User: A lysine in one of the target's loops meets two tyrosines and an arginine from my antibody Fv. The target is a bacterial translation elongation factor-like protein.

Target sequence: MGCVTHYFGGVEVAIVKLNKTVKVGDEACFRGHTTDFCQTIDSMQFDHQPIVSAQKGKEVGIKVKEKVREGDGVFAKA

Starting Fv: VH: QVQLVQSGAEVKKPGASVKVSCKAFGYNFLLRAIHWVRQAPGQGLEWVGWIIPEIDKTRYAQKFQGRVTMTRDTSISTAYMELSRLRSDDTAVYYCARPMLGALRILDSWGQGTMVTVSS VL: DIQMTQSPSSVSASVGDRVTIACQASQYIRNYLNWYQQRPGKAPQLLIYKASTLQSGVPSRFSGSGSGTDFTLTINSLQPEDFATYYCQQDYSSPITFGGGTKLEIK

A model of the two together, with the target as the first chain:
Amino acid sequence: MGCVTHYFGGVEVAIVKLNKTVKVGDEACFRGHTTDFCQTIDSMQFDHQPIVSAQKGKEVGIKVKEKVREGDGVFAKA
Amino acid sequence: QVQLVQSGAEVKKPGASVKVSCKAFGYNFLLRAIHWVRQAPGQGLEWVGWIIPEIDKTRYAQKFQGRVTMTRDTSISTAYMELSRLRSDDTAVYYCARPMLGALRILDSWGQGTMVTVSS
Amino acid sequence: DIQMTQSPSSVSASVGDRVTIACQASQYIRNYLNWYQQRPGKAPQLLIYKASTLQSGVPSRFSGSGSGTDFTLTINSLQPEDFATYYCQQDYSSPITFGGGTKLEIK
């Protein structure tokens, strides 16, 4: 799905550079050295606007239930 | 002002199907999911599933998989829940609910409920 | 699935009392816990989300606390309109699940 490029801890939003089309309601797994959890993508934002779908190459804000770190991978859950 | 208005009460026999509607007012219907939650008489709340209207994406609770279908008509800002092969233990009030923006599963607005009674 | 257990199942109280309602998750949910109020014959209404944040328009006599697995709803100085059933709900994992409810009755 993509890679985490930034994390805003105050609002618990991960910025994810997408490598495929992603939609609200998709299951995503975040994985890195200190990160291993999965969640439903509850919301996405682009340019501070809510969106329900985004194409590869976009950097989108995704609300996350646990802390993530720059460089963490984001993977589809089957 | 946000409002979810549901169709009227239904009485059905076992084995039939019911289709409940939920019309949305006061917000962009496409950008928010619609959840369906039911409550049997004198009982607690039970999640049935959700639909995301813009992309026609659904998720159902396991116990309803194969019996429930959630659809929408985006031209009239209306979501539908159809439950088939009804049993007496499907008797409940069925609510539609909208989640808070940015939180798919925090339900900040609820329809008035639709009583579905399944009896022989 | 994450099981949500509420206690007590019912409580009798008088106007002006303080009431505390407990909710326990069967596994870790951080602070992803919401509270709903349901008056007789009405749809549920969101009171509190993220364990402690009051929804817009909710009186300050309502408060929520807790994290991890143990959560509390407190109502200070009960008013007549507060006699209702209260549900907790987790949104940490799919599917969302609700507690069994706590009915608050007038003494």

How does the interface look?

Expert: That lysine is target Lys65, numbering each chain sequentially rather than by an antibody scheme. VL covers it and the nearby target Glu12 and Glu66. In VH, CDR-H2 lies along target Lys23 to Glu27 and reaches target Val52, while CDR-H3 meets target Asp42, Ser43 and Pro50. All structures and outcomes here are computed predictions, with no binding measurements behind them.

User: Tell me whether the VH E54L variant gains or loses affinity.

Expert: It loses predicted affinity. VH Glu54, in CDR-H2, rests against target Val52. Leucine might seem a natural partner for valine, but this candidate has no reliable placement on the target, so contacts cannot explain the loss. The starting design stays.

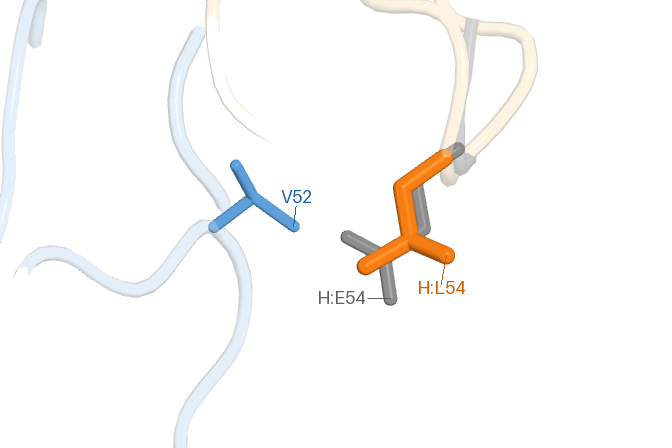
VH E54L beside target Val52, with the old side chain gray, the new one orange and the target's residues blue. Each close-up shows one of several predicted models, with close polar atoms joined by dashes; some don't hold up in repeat predictions, and the text doesn't count them.

User: Does VH E54G confer improved recognition of the target?

Expert: Yes, predicted recognition improves greatly. Glycine gives up the contact with target Val52, and neighboring VH Ile55 takes it over. Leucine also removes the charge, so the benefit probably comes from glycine's small size or backbone freedom letting the loop settle. This becomes the best design so far.

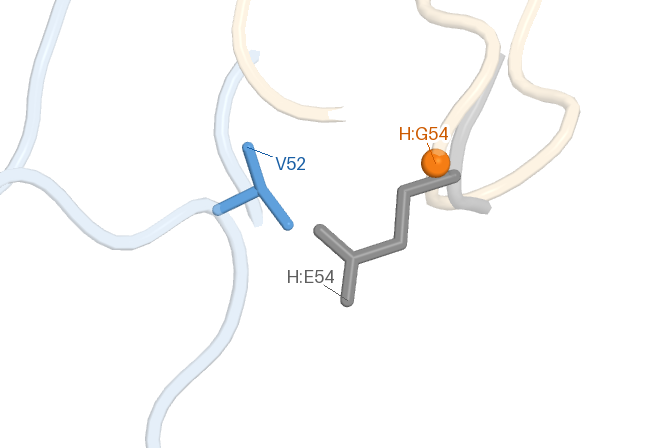
VH E54G beside target Val52.

User: Any binding benefit from adding VH L104P?

Expert: None. It's a large predicted liability. VH Leu104, in CDR-H3, lies against target Asp42; with proline, the binding arrangement is uncertain. Proline restricts the backbone and removes its amide hydrogen, which may distort the loop. Leucine stays.

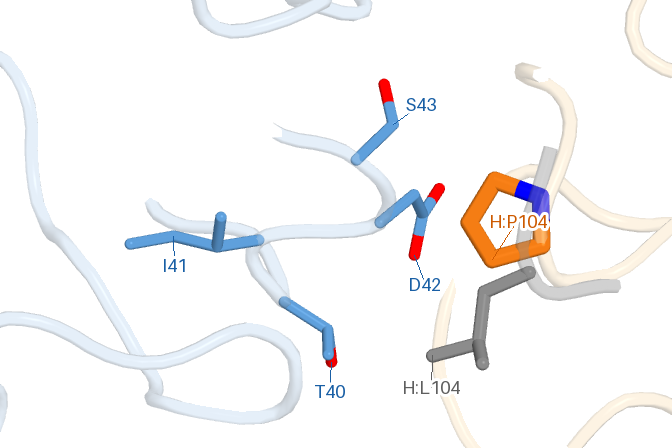
VH L104P overlaid on the earlier design's pose, near target Thr40 to Ser43.

User: Does the VL R30E variant gain or lose affinity?

Expert: It is predicted to lose a great deal. VL Arg30, in CDR-L1, forms a salt bridge with target Glu12 and a hydrogen bond to the backbone of target Lys65. Glutamate can supply neither and would likely repel that acid, though the candidate's position is unresolved. Arginine stays.

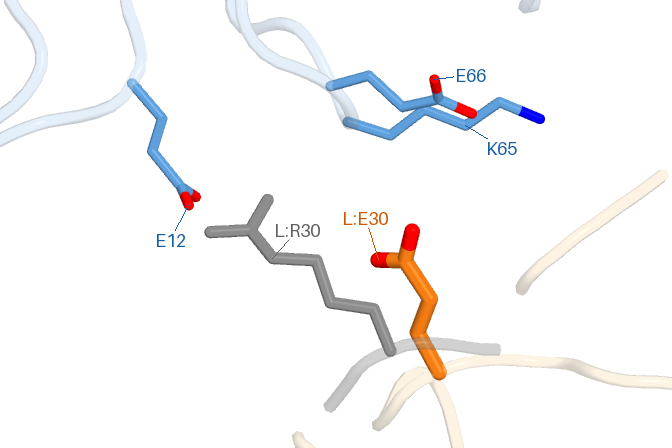
VL R30E with target Glu12, Lys65 and Glu66.

User: Does VH I55M improve recognition?

Expert: No, modelled recognition worsens sharply. VH Ile55 sits against target Lys23 and Val52, whereas the methionine candidate finds no dependable fit. A compact, branched side chain may suit this spot better than a long, flexible one. The mutation is dropped.

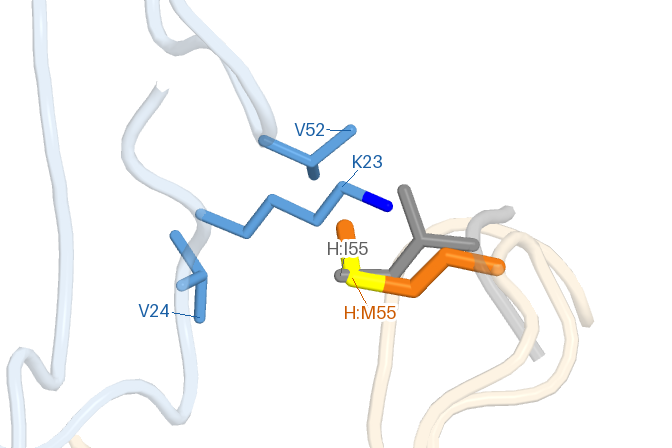
VH I55M with target Lys23, Val24 and Val52.

User: Any binding benefit from VL Y32A?

Expert: None. It's a predicted liability. VL Tyr32, in CDR-L1, hydrogen bonds to target Glu12 and leans on target Lys65. Alanine makes no lasting contact, and the salt bridge from VL Lys50 to target Glu12 disappears too. Tyrosine stays, apparently useful both for its polar tip and for a ring that can cover lysine's hydrocarbon stem.

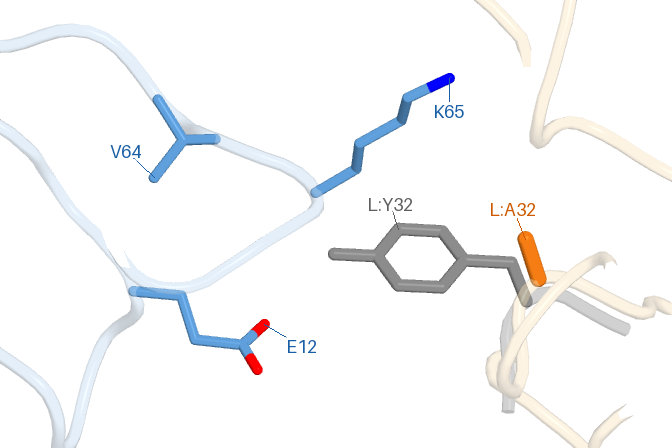
VL Y32A with target Glu12, Val64 and Lys65.

User: Tell me whether combining VH I52G with VL Y92H and S93N gains or loses affinity.

Expert: Predicted affinity falls steeply. VH Ile52 touches target Val24. In CDR-L3, VL Tyr92 lies against target Lys65, bonds to it through its own backbone and hydrogen bonds to target Glu66, while VL Ser93 only grazes the lysine. The candidate cannot be placed with confidence and is set aside. Lost packing is plausible, but no single mutation can be blamed.

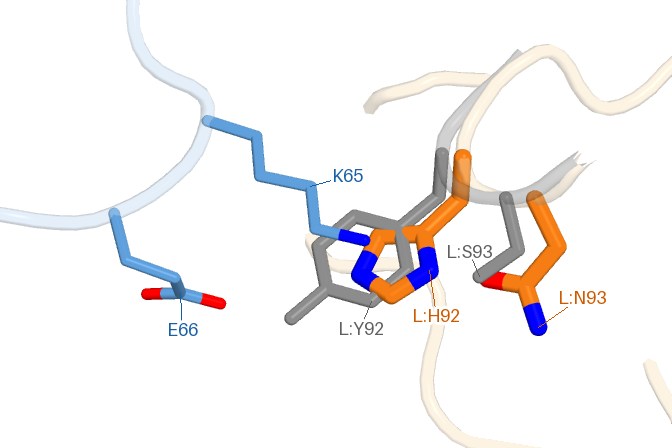
VL Y92H and S93N overlaid on the earlier design's pose, near target Lys65 and Glu66.

User: Does VH G102L confer improved recognition?

Expert: Yes, computed recognition improves greatly. VH Gly102, in CDR-H3, only brushes target Ser43 and Lys63, while leucine nestles against target Gln45. VH Leu31 and Ile52 also gain contact with target Val52, and VH Leu104 shifts from target Asp42 to Lys63. The added side chain seems to fill unused space and adjust the wider fit. The best design so far now carries VH E54G and G102L.

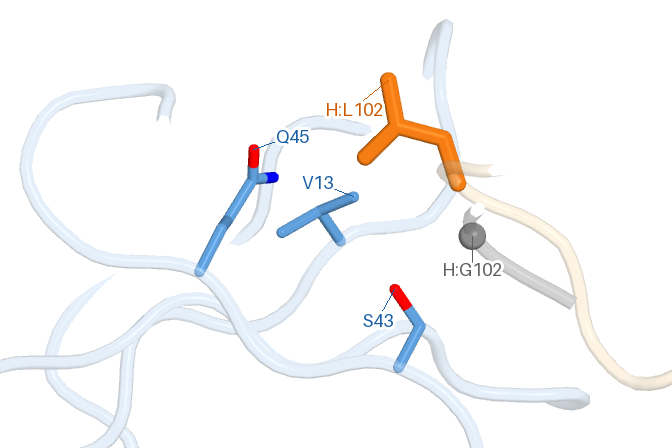
VH G102L with target Val13, Ser43 and Gln45.

User: Any binding benefit from VH R59S and L104T together with VL Y92F?

Expert: None. The set is a large predicted liability and is discarded. VH Arg59, in CDR-H2, pairs with target Glu27 and bonds to the backbone of target Gly25; VH Leu104 touches target Lys63 and Lys65. Serine removes the charge, threonine offers less nonpolar surface, and phenylalanine lacks the hydroxyl VL Tyr92 can offer target Glu66. Any of these could matter, and no trustworthy complex emerges.

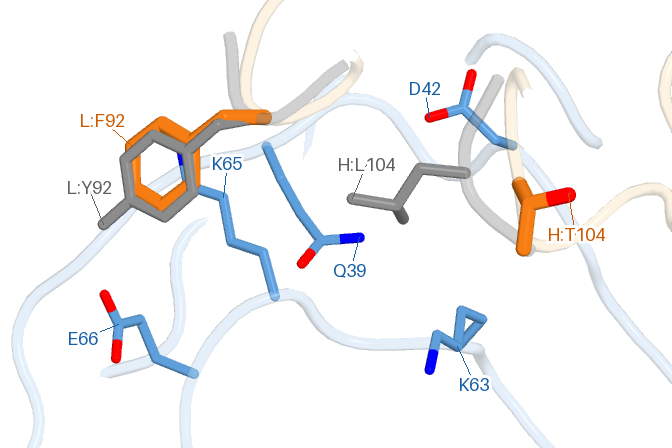
VL Y92F and VH L104T overlaid on the earlier design's pose, near target Lys63, Lys65 and Glu66.

User: Does VH R105Y gain or lose affinity?

Expert: It loses affinity in the prediction. VH Arg105, in CDR-H3, lies against target Asp42 and forms a salt bridge with it; tyrosine touches target Thr40 instead. VH Leu102 gains target Ser43 and Pro50, but VH Leu104 trades both target lysines for Asp42, and VH Leu31 leaves target Val52. The new packing apparently cannot replace the charge pair, so arginine stays.

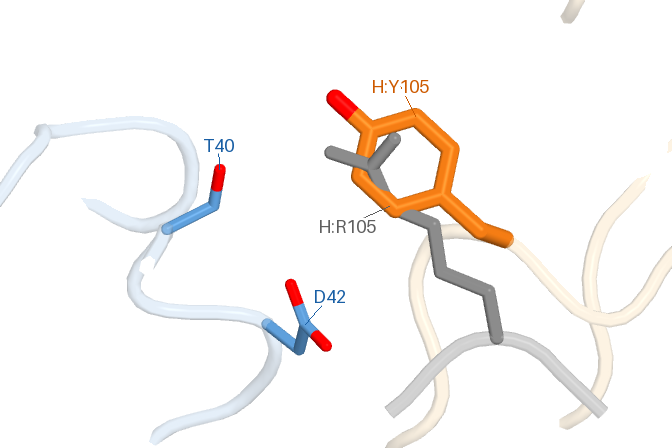
VH R105Y with target Thr40 and Asp42.

User: Do VH K57L and R59H with VL R30E improve recognition?

Expert: No, predicted recognition is far worse. VH Lys57, VH Arg59 and VL Arg30 form salt bridges with target Asp26, Glu27 and Glu12, respectively. The candidate has no well-defined binding position and is dropped. Removing or reversing positive charges opposite these acids is the likely cause, though their shares cannot be separated.

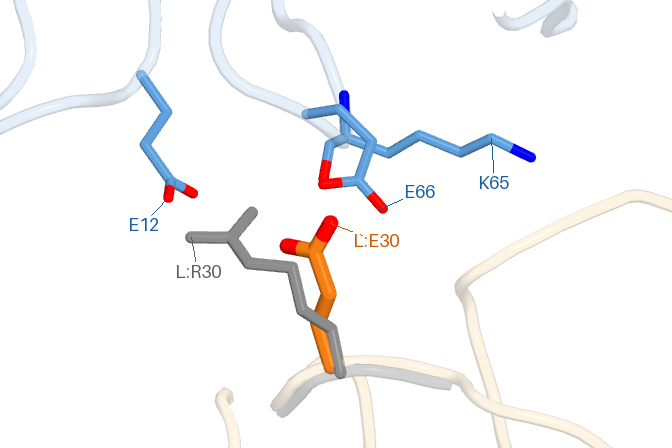
VL R30E overlaid on the earlier design's pose, near target Glu12, Lys65 and Glu66.

User: Any binding benefit from VH L31I?

Expert: None. It's a major liability in the model. VH Leu31, in CDR-H1, touches target Val52. Isoleucine keeps that contact and adds target Pro50, while VH Leu104 moves from target Lys63 to Asp42. These modest changes don't explain so large a loss. Leucine stays.

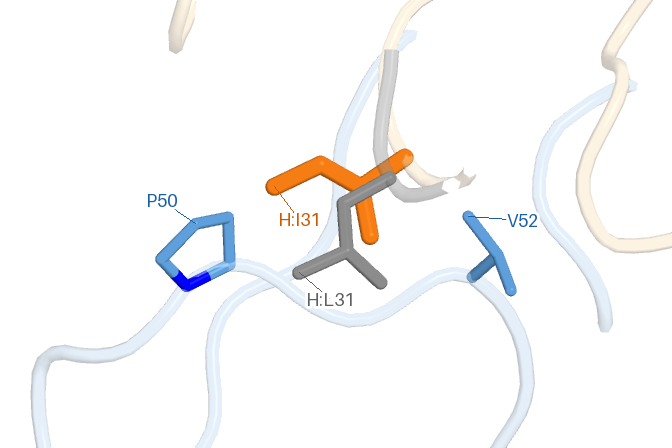
VH L31I with target Pro50 and Val52.

User: Tell me whether VH L104P with VL R30S and P95S gains or loses affinity.

Expert: It is expected to lose heavily. VH Leu104 contacts target Lys63 and Lys65, VL Arg30 engages target Glu12, Lys65 and Glu66, and VL Pro95, in CDR-L3, has no consistent target partner. The new contacts are too uncertain to describe. Altered loop shapes and a missing salt bridge could both contribute, and none of the mutations is kept.

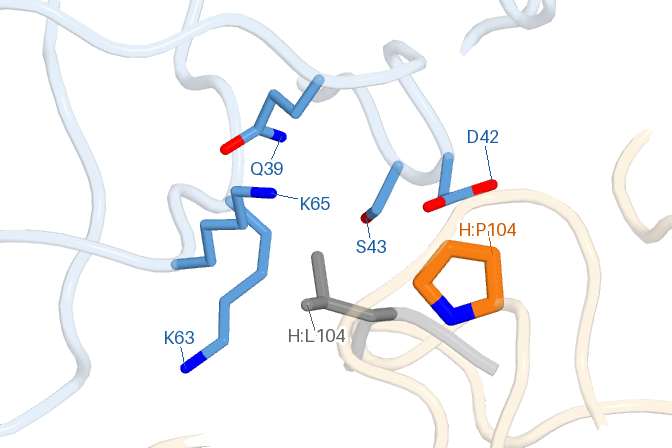
VH L104P overlaid on the earlier design's pose, near target Asp42, Lys63 and Lys65.

User: Does VH I52W confer improved recognition?

Expert: No, modelled recognition worsens greatly. Tryptophan touches target Val24 and Val52 just as isoleucine does. Elsewhere, VH Ile55 gains target Val24 and VH Leu104 gains target Asp42, but VH Leu31 loses target Val52. The bulky ring may nudge its neighbors into a poorer fit, although the contacts alone don't establish that. The candidate is set aside.

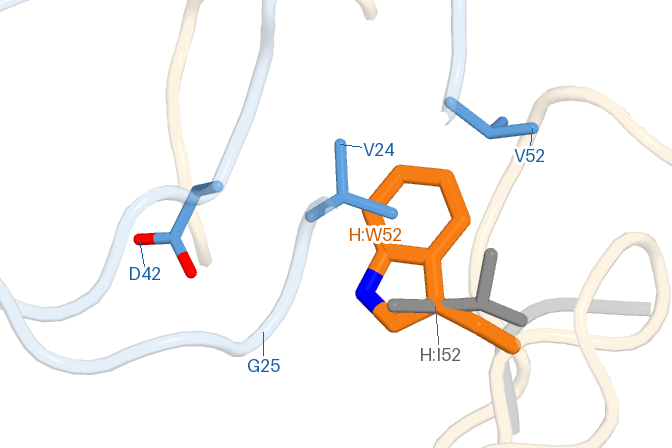
VH I52W with target Val24, Gly25, Asp42 and Val52.

User: Any binding benefit from VL Y92T?

Expert: None. The predicted penalty is large. VL Tyr92 lies across target Lys65 and Glu66 and hydrogen bonds to both; with threonine, the Fv has no convincing placement. A short side chain probably cannot reproduce the ring's coverage and reach, even with a hydroxyl. Tyrosine stays.

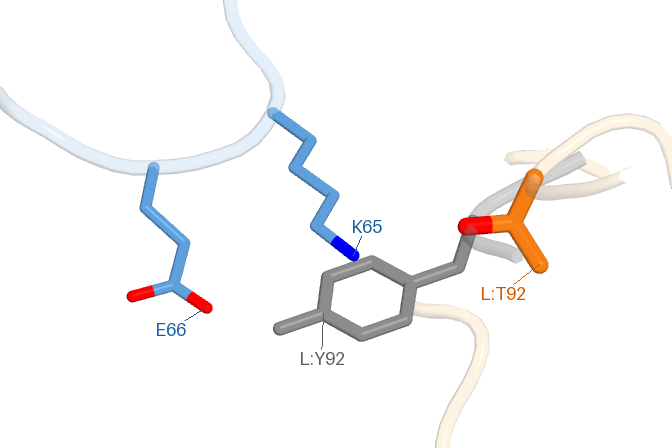
VL Y92T with target Lys65 and Glu66.

User: Does the VH K57S variant gain or lose affinity?

Expert: Its computed affinity drops sharply. VH Lys57, in CDR-H2, rests on target Gly25 and pairs with target Asp26, while serine holds on to neither. VH Arg105 gains a hydrogen bond to target Thr40, VH Leu104 swaps target Lys65 for Asp42, and VH Ile52 loses target Val52. Lysine's reach and charge appear important, and it stays.

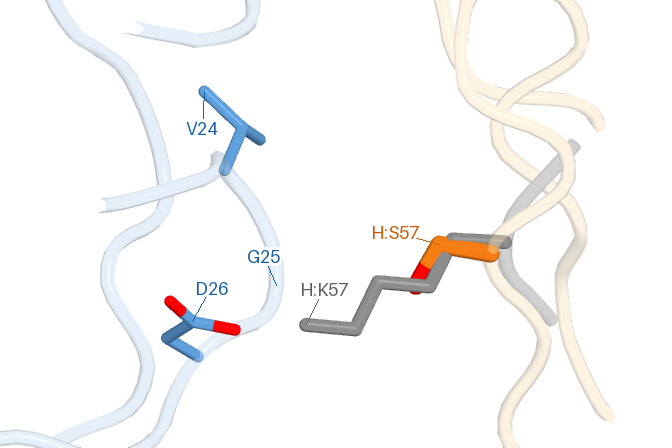
VH K57S with target Val24, Gly25 and Asp26.

User: Do VH I52V, I55V and P99I together improve recognition?

Expert: Yes, predicted recognition improves. VH Val52 keeps target Val24 but loses target Val52, and VH Val55 retains target Lys23 and Val52. In CDR-H3, VH Ile99 skims target Asp42, where proline has no stable contact. VH Leu31 moves from target Val52 to Pro50, VH Arg105 gains a hydrogen bond to target Thr40, and VH Arg59 loses its bond to the target Gly25 backbone. The loops may settle more comfortably, but no mutation can be credited alone. All three are carried forward.

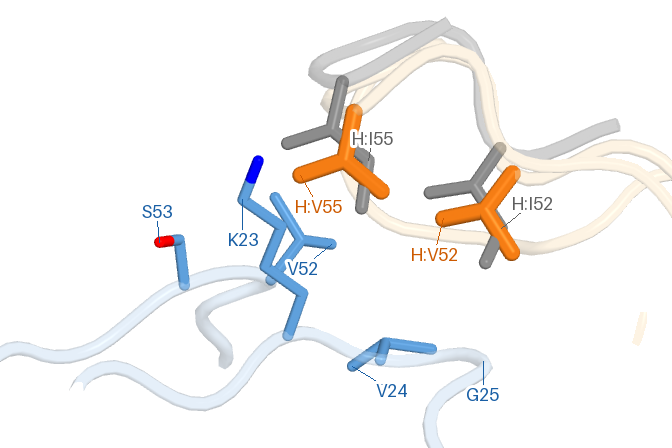
VH I55V and I52V with target Lys23, Val24, Gly25 and Val52.

User: Which design comes out best overall?

Expert: The one carrying VH I52V, E54G, I55V, P99I and G102L, with VL unchanged. It is predicted to bind far better than the start, and its interface is modelled with confidence.

Final Fv: VH: QVQLVQSGAEVKKPGASVKVSCKAFGYNFLLRAIHWVRQAPGQGLEWVGWIVPGVDKTRYAQKFQGRVTMTRDTSISTAYMELSRLRSDDTAVYYCARIMLLALRILDSWGQGTMVTVSS VL: DIQMTQSPSSVSASVGDRVTIACQASQYIRNYLNWYQQRPGKAPQLLIYKASTLQSGVPSRFSGSGSGTDFTLTINSLQPEDFATYYCQQDYSSPITFGGGTKLEIK

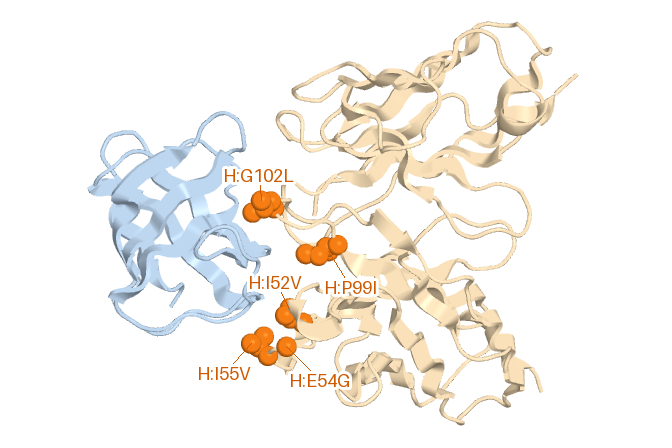
The final complex, with the target pale blue, the binder pale orange and side chains that differ from the start as orange spheres.

User: What does this target want from a binder?

Expert: The predictions favor long, positive side chains opposite its acids: VH Lys57 for target Asp26, VH Arg105 for target Asp42 and VL Arg30 for target Glu12. VH Arg59 opposite target Glu27 fits the pattern, though it is only changed in combinations. Around target Lys65, they favor VL Tyr32 and Tyr92, which offer both packing and hydrogen bonds.

In CDR-H3, they favor VH Leu102 against target Gln45 and VH Leu104 along target Lys63 and Lys65. Near the nonpolar patch of target Val24, Pro50 and Val52, they favor VH Leu31, glycine at VH position 54, and compact, branched side chains at VH positions 52 and 55.

They argue against removing or reversing those positive charges, shrinking the tyrosines, putting proline at VH position 104 or isoleucine at VH position 31, and placing longer or bulkier side chains at VH positions 52 and 55.